The target is an ASCH domain-containing protein from Methylopila: MATAADLAPGQAWSYRGAQLPSSRVVIGRIDITGATTVASVSIVDAPLPDPETGALAPRLVEHAPIAIDALLASLLRREGDAPIPEGFEGGYRVWRNAFDAGQGGFFTLGVEEIVRMFQTALAPQRAAH

The starting binder is an 89-residue minibinder: SSERIEKIAKLFFEVAKEYLKKAKEEGDDDFARLSIKVAILLGIEFVSHLAKINEDLSDDELRKAIEDFLDNVFSNDKVLDLAKKSKIR

Folding the sequences together gives this model.
Amino acid sequence: MATAADLAPGQAWSYRGAQLPSSRVVIGRIDITGATTVASVSIVDAPLPDPETGALAPRLVEHAPIAIDALLASLLRREGDAPIPEGFEGGYRVWRNAFDAGQGGFFTLGVEEIVRMFQTALAPQRAAH
Amino acid sequence: SSERIEKIAKLFFEVAKEYLKKAKEEGDDDFARLSIKVAILLGIEFVSHLAKINEDLSDDELRKAIEDFLDNVFSNDKVLDLAKKSKIR
């Protein structure tokens, strides 16, 4: 069983209910924020829609902030290490600035559900025209 | 580029404030709080995506894309139902 002490930046993990078997969570940063701990992760090979057609393809969620307990409940197996994606730091900084200003928050969802929310929110409402 | 991400993020939060204000004026503070938290959490990835796919969007095009995203979140029962069941903070 994975515990919070087992998580470190650069680790790759499989997770419950991944739509693509190759999809992984990559741990980027762990922050203690008062009474809770937030893990900022990337999700590689997440099926996300093309902005014009809506067709799902493996994409990168560069940054998602997740309560560490919700993340731990999602993780299945350590799958070695992976480089932290190049765009992670930019996404992290935007999130952190908003969080520090009292805007935003973090997910208390499992990774599978977070990917589904991104799928819905990023889907085009209407094709071009 | 860091400057482009920051520009788009600033515009995103300005528009999101307008959406929050409208939702609060409609009288359901809990719905407004949930909707904006969901929109901000998903929107940070959306901002990163916009910054990567097109360097030439005008300010009007950026605002329109942000408004479309926020309309999608605020009007999408599936996204909001997931958020309610799953306790976003």
């Amino acid at each position: 069983m994975a515990t919070a002490a087992d998580l470190a930046p650069g680790q790759a993990w499989s997770y419950r209910g991944a739509q693509l078997p190759s999809s992984r969570v990559v741990i980027g940063r762990i922050d203690i924020t008062g009474a809770t701990t937030v893990a900022s992760v990337s999700i590689v090979d997440a099926p996300l829609p093309d902005p014009e057609t809506g067709a799902l393809a493996p994409r990168l969620v560069e940054h998602a902030p997740i309560a560490i307990d919700a993340l731990l409940a999602s993780l299945l197996r350590r799958e070695g290490d992976a480089p932290i994606p190049e765009g992670f730091e930019g996404g992290y900084r935007v999130w952190r600035n908003a969080f520090d200003a009292g805007q935003g928050g973090f997910f208390t969802l499992g990774v599978e559900e977070i990917v589904r929310m991104f799928q819905t929110a990023l889907a085009p409402q209407r094709a071009a025209h | 580029s860091s400057e482009r991400i920051e520009k788009i993020a600033k515009l995103f939060f300005e528009v999101a404030k307008e959406y929050l204000k409208k939702a609060k004026e409609e009288g359901d503070d809990d719905f407004a709080r949930l909707s904006i938290k969901v929109a901000i959490l998903l929107g940070i990835e959306f901002v990163s995506h916009l910054a990567k796919i097109n360097e030439d969007l005008s300010d009007d095009e950026l605002r329109k894309a942000i408004e479309d995203f926020l309309d999608n979140v605020f009007s999408n029962d599936k996204v909001l139902d997931l958020a309610k069941k799953s306790k976003i903070r």

The site combines a target helix carrying V94 and A98, another carrying M117 to L122, and loops around V61–E62 and Q103–L109. The binder lays its helix 2 across this surface, flanked by its other helices and its tail. Nothing here is measured: all structures and effects on binding are a model's predictions.

Every substitution is in the binder. Each mutant is built on, and compared with, the working design, meaning the best one so far.

## Mutant 1

Do I5R, L41G, E45Q and R89K make the binder bind the target better?

Result: No, it is predicted to bind far worse. The model cannot place it reliably, so there are no new contacts to read. In the starting binder, L41 rests against target P65 and G105–F107, and E45 hydrogen-bonds to the backbone of target E62. Glycine removes the leucine side chain and tends to loosen helices, but the blame cannot be divided among the substitutions.

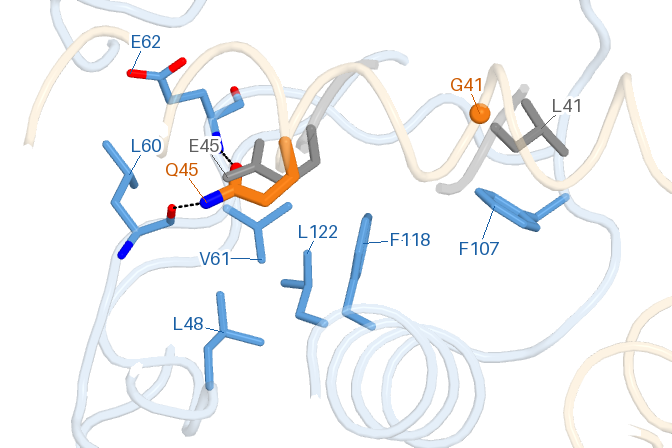
E45Q and L41G near target V61, E62, F107 and F118, with old side chains gray, new ones orange and target residues blue. The close-ups each come from a single predicted structure, whose polar contacts are dashed; a bond that most other predictions lack is treated as absent in the text.

## Mutant 2

Is the I5V, L41F mutant worth synthesizing for tighter binding?

Result: No, it is expected to bind much more weakly. No dependable bound arrangement emerges. Binder I5 only grazes target V94, so the likelier cause is position 41, where a rigid aromatic ring may not fit the space leucine occupies beside target F107.

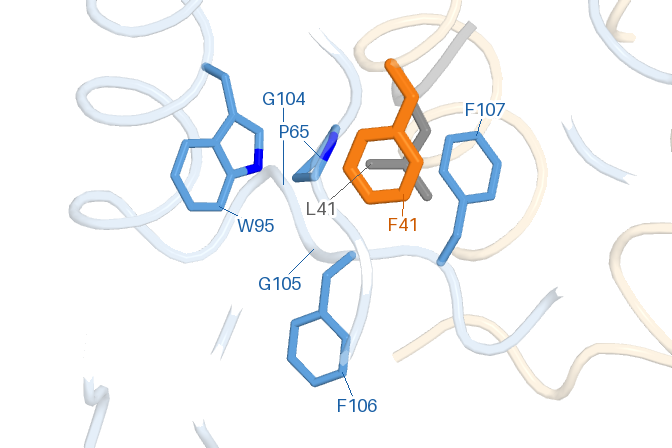
L41F with target P65, W95 and G104–F107.

## Mutant 3

What is the binding outcome of L41G, I44V, K52A and E55K?

Result: Severely impaired binding is predicted. The binder's position is again uncertain. Helix 2 gives up the L41 side chain, shortens I44 where it meets target G91, V94 and W95, and drops the charge that pairs K52 with target E62. Together these may leave too little to hold it. Binder E55 has no lasting target contact to lose.

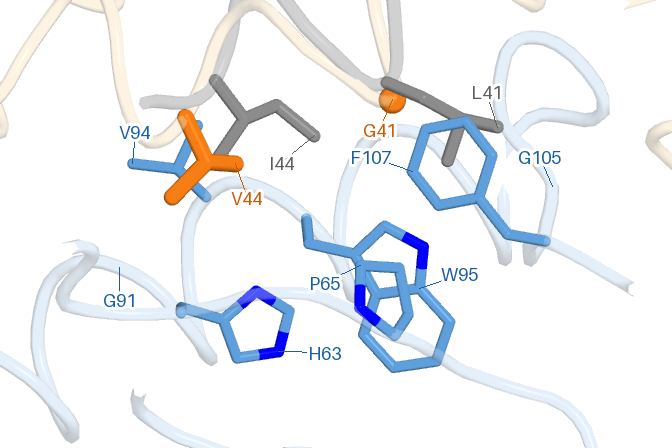
I44V and L41G with target P65, V94, W95 and F107.

## Mutant 4

Do E6D and I36M improve binding?

Result: Yes, predicted binding goes up. Binder E6 has no stable partner, whereas D6 forms a salt bridge with target R93, and binder I5 settles against target V94. The shorter acid may hold its charge in a better place. Position 36 stays clear of the target before and after, so D6 is the more plausible contributor. Both substitutions enter the working design.

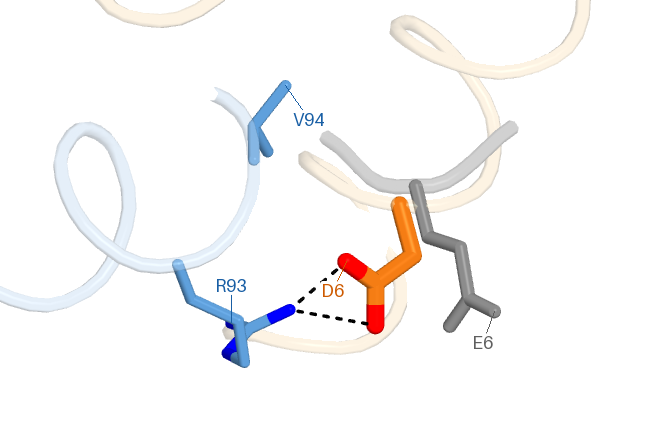
E6D with target R93 and V94.

## Mutant 5

Would the K24L, E45Q mutant be worth making?

Result: No, it is predicted to bind worse. Binder E45 hydrogen-bonds to the backbone of target E62 and H63; Q45, whose amide can also donate hydrogen bonds, engages L60 and E62 instead. Position 24 stays off the interface. Binder I5 and A9 lose touch with target V94, which may matter more than the local exchange.

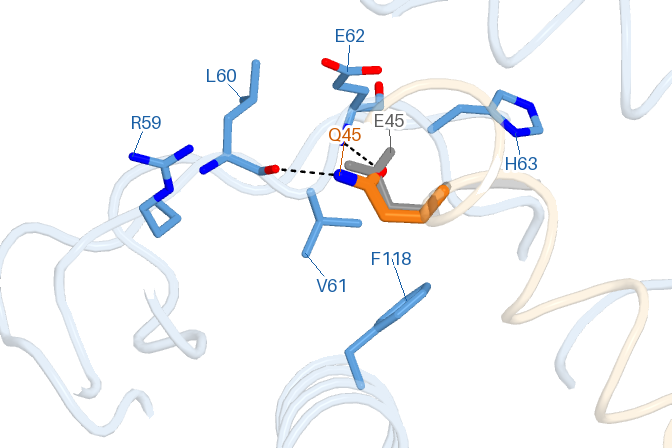
E45Q with target L60, V61, E62, H63 and F118.

## Mutant 6

How do I5F and I40W affect binding?

Result: Modelled binding is greatly impaired. F5 covers target G90 and V94 just as isoleucine does, and W40 adds target A98 to the existing Q103 contact. Meanwhile binder F13 shifts from target A98 to V94, and A9 loses V94. The large rings may displace their neighbours, though the contacts hardly explain so steep a fall.

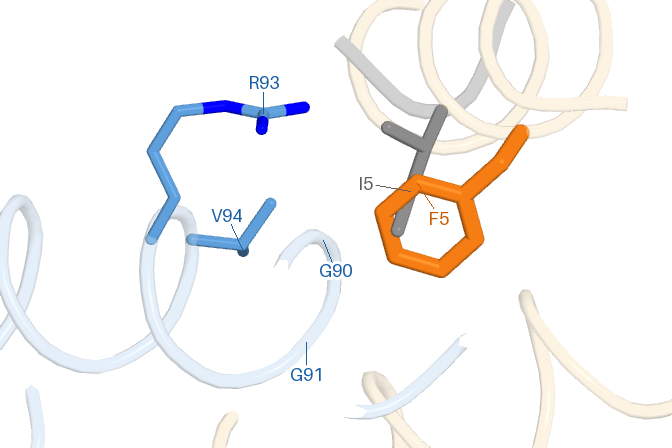
I5F with target G90, G91, R93 and V94.

## Mutant 7

Does the binder do better with L41T, F69T, D71A and K87Y?

Result: No, predicted binding drops sharply. The model finds no convincing complex. Small, polar threonines replace binder L41, by target F107, and F69, against target L122, plausibly thinning the hydrophobic contact in both places. Binder D71 barely reaches the target, and K87 bonds to target T108 through its backbone, making those less obvious suspects.

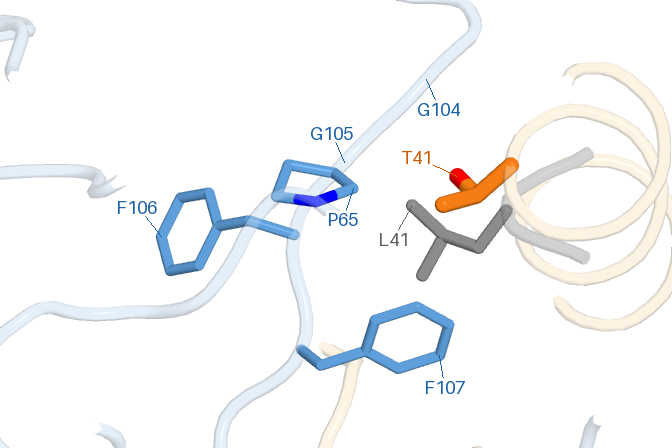
L41T with target P65 and G104–F107.

## Mutant 8

Is the D68I, N72Q mutant a good candidate for synthesis?

Result: No, weaker binding is expected. Binder N72 hydrogen-bonds to the backbone of target T120 and A121, at the end of a helix. The longer Q72 bonds to target A123 instead, suggesting that asparagine's reach suits this spot better. I68 also loses the faint contact D68 makes with target Q125.

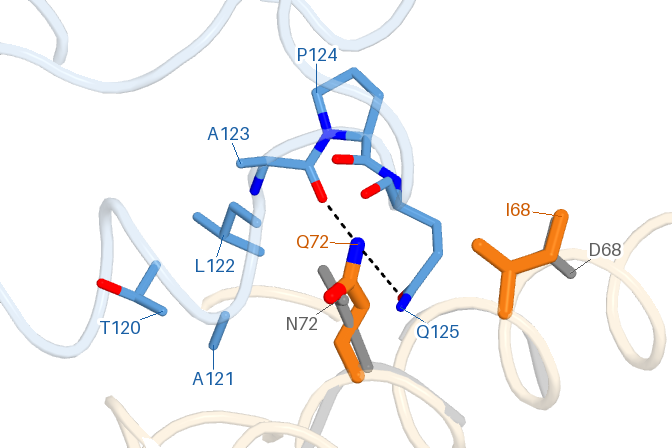
N72Q and D68I with target T120–Q125.

## Mutant 9

What happens to binding with L41D and F69Y?

Result: The prediction is a large impairment. D41 gains a hydrogen bond to the backbone of target G105 but loses leucine's contacts with P65 and F106, and placing a charge beside target F107 is probably costly. Y69 only brushes target L122, which F69 leans on firmly.

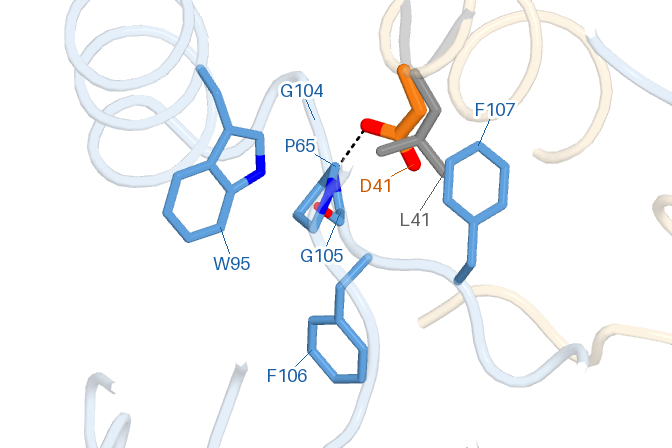
L41D with target P65, W95 and G104–F107.

## Mutant 10

Do K52I and F69Y tighten binding?

Result: No, binding is computed to be far worse. Isoleucine cannot keep the salt bridge from binder K52 to target E62, and Y69 comes away from target L122. Binder E45 also ends up near target E62, acid against acid. Losing a positive partner for E62 and adding a hydroxyl by a hydrophobic patch could both contribute.

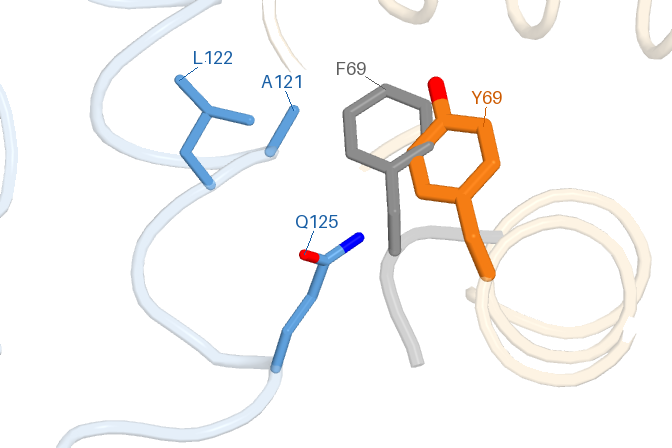
F69Y with target A121, L122 and Q125.

## Mutant 11

Is the V79M, L82V mutant worth synthesizing?

Result: Yes, on the prediction it is likely worth it. Binder V79 touches target T120 and A121; the longer M79 spans T120 and M117. V82 gives up leucine's contact with M117 and just reaches target L109. Position 79 thus seems to take over M117, while binder L42 regains target A121 and N72 hydrogen-bonds to target Q125. The pair is carried forward.

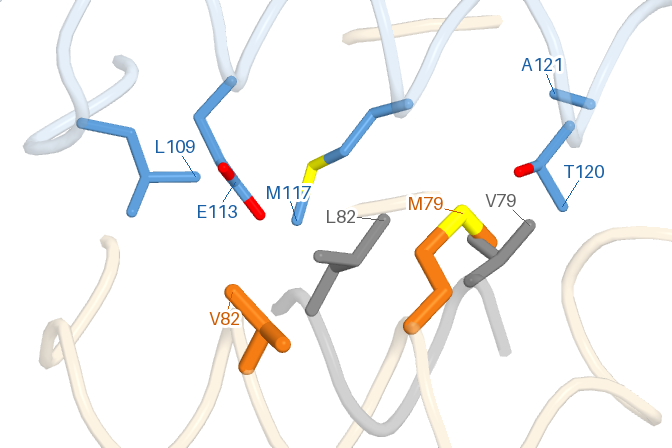
V79M and L82V with target L109, M117, T120 and A121.

## Mutant 12

What outcome do L41G and H49E give?

Result: Heavily impaired binding is predicted. G41 keeps only a trace of contact with target F107. Binder H49 hydrogen-bonds to target R59, but E49 makes no salt bridge here, lying loosely by target L48, L60 and L122. Binder S86 and I88 also lose hydrogen bonds to target T108. Nothing appears to compensate for the missing leucine in this mutant.

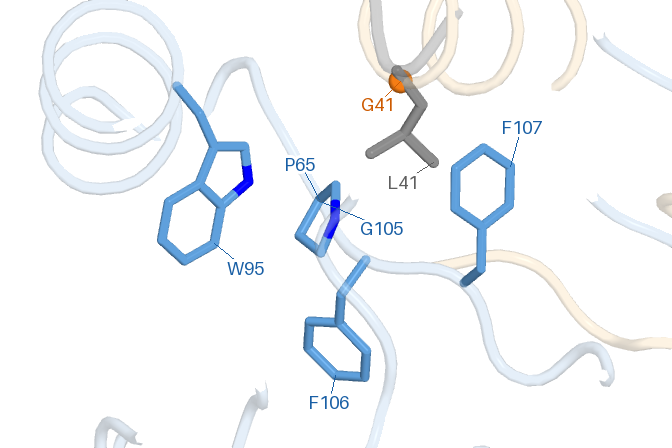
L41G with target P65, W95 and G105–F107.

## Mutant 13

Do I5R and H49E strengthen binding?

Result: Yes, modelled binding rises. Where I5 scarcely meets target V94, R5 lies along G90 and V94 and forms a salt bridge with target E62. This time E49 turns the hydrogen bond with target R59 into a salt bridge. Matching these charges plausibly outweighs binder F69 slipping off target L122. Both substitutions, each seen earlier in a poorer mutant, join the working design.

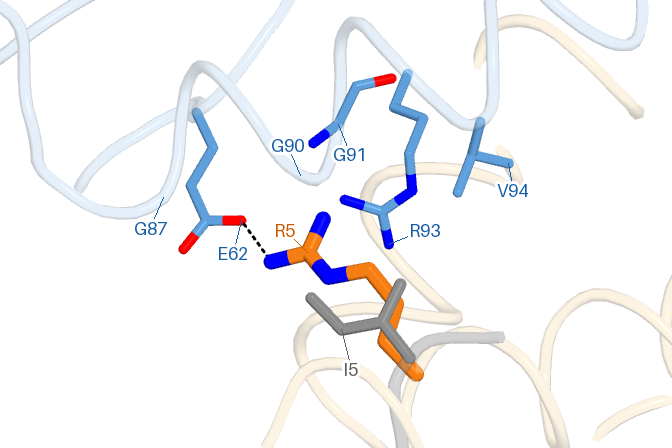
I5R with target E62, G90, R93 and V94.

## Mutant 14

Is a mutant with I40V, I44V, E45Q and R89K worth making?

Result: Probably not; predicted binding looks unchanged. V40 keeps target G104 but loses Q103, while V44 retains all of isoleucine's partners. Q45 removes the like-charge pairing with target E62 and adds a bond to the backbone of target L60. K89 preserves the main-chain bond to target F106. Small gains and losses may cancel.

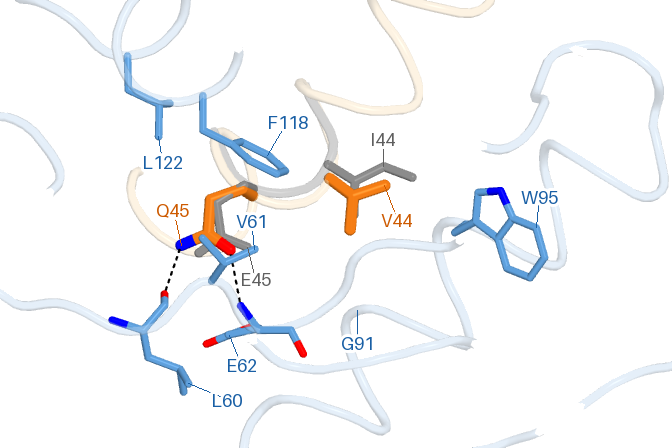
E45Q and I44V with target L60, E62, W95 and F118.

## Mutant 15

How does binding respond to R5P and R89E?

Result: It is predicted to be impaired. P5 loses arginine's salt bridge to target E62 and its contact with G90 and V94, and proline can also distort a helix. E89 keeps the main-chain bond to target F106 despite the reversed charge, so position 5 is the likelier cause.

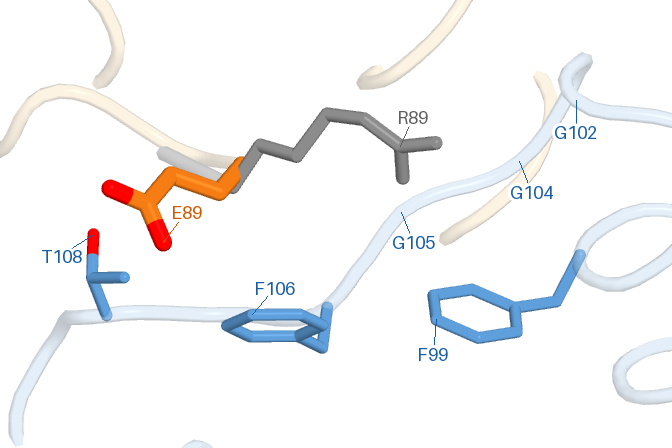
R89E with target G104, G105, F106 and T108.

## Mutant 16

Do L42K and R89N help the binder hold the target?

Result: No, it is expected to bind far worse. No trustworthy placement is found. Binder L42 nestles among target F107, M117, F118 and A121, a hydrophobic cluster with no charge to balance lysine. Binder R89 attaches through its backbone, which asparagine shares, so suspicion falls mainly on L42K.

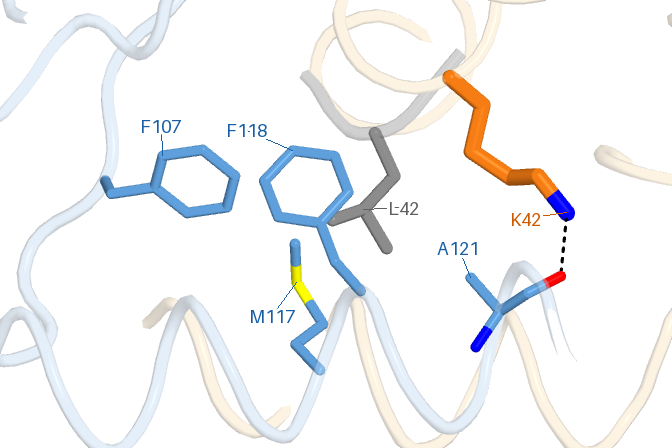
L42K with target F107, M117, F118 and A121.

## Mutant 17

Is the L41G, I44T, E45Q, M79I mutant worth synthesizing?

Result: Yes, it is predicted to bind better. G41 only skims target H63, F107 and F118, and T44 keeps target V94 and W95 but loses G91. Q45 relieves the repulsion with target E62, bonds to the backbone of L60 and E62, and reaches L122. I79 adds target A121 to M117 and T120, and binder K37 now meets target G104 and G105.

Every earlier mutant with L41G is predicted to be far worse, so its effect seems to depend on its company. Smaller side chains may let helix 2 reseat here, but no substitution can be credited alone. All are kept.

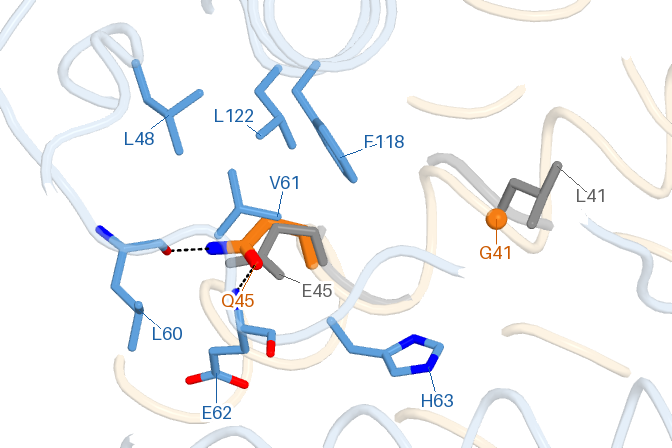
E45Q and L41G with target L60, V61, E62, F118 and L122.

## The final design

Mutant 17 is the best overall, with a confidently modelled interface and far better predicted binding than the start. It carries I5R, E6D, I36M, L41G, I44T, E45Q, H49E, V79I and L82V.

Its sequence is: SSERRDKIAKLFFEVAKEYLKKAKEEGDDDFARLSMKVAIGLGTQFVSELAKINEDLSDDELRKAIEDFLDNVFSNDKILDVAKKSKIR

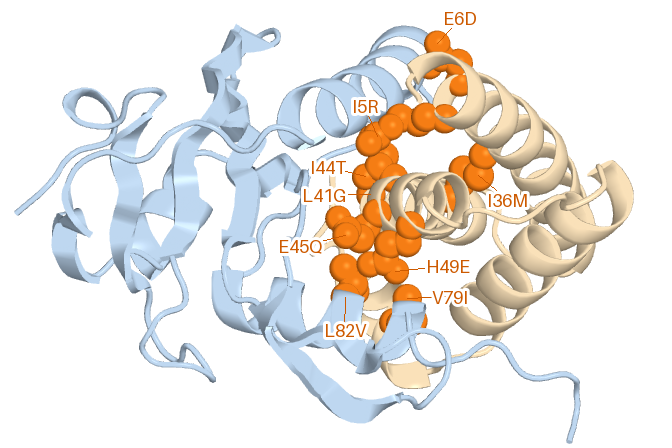
The whole final complex, with the target pale blue, the binder pale orange and side chains that differ from the start as orange spheres.

## What does this target want from a binder?

The predictions favor a hydrophobic core over target F107 and M117–L122, supplied by binder L42, F46, F69, V82 and a nonpolar residue at 79 larger than valine. Binder A9, F13, I40 and a β-branched residue at 44 cover the target helix from V94 to A98.

Around that core, they favor complementary charges: binder R5 and K52 for target E62, D6 for target R93, and E49 for target R59. Hydrogen bonds to the target backbone come from binder Q45, N72 and the main chain of the tail, where position 89 seems fairly tolerant. Glutamine at 45 avoids crowding target E62 with another acid, though it does not guarantee a gain.

They disfavor lysine at binder position 42, proline at 5, glutamine at 72, large rings at 5 and 40 together, and replacing K52 or F69, although each is seen only alongside other substitutions. At binder position 41, leucine is the safer choice over phenylalanine, threonine or aspartate, and glycine is favored only in combination with T44, Q45 and I79 in the final design.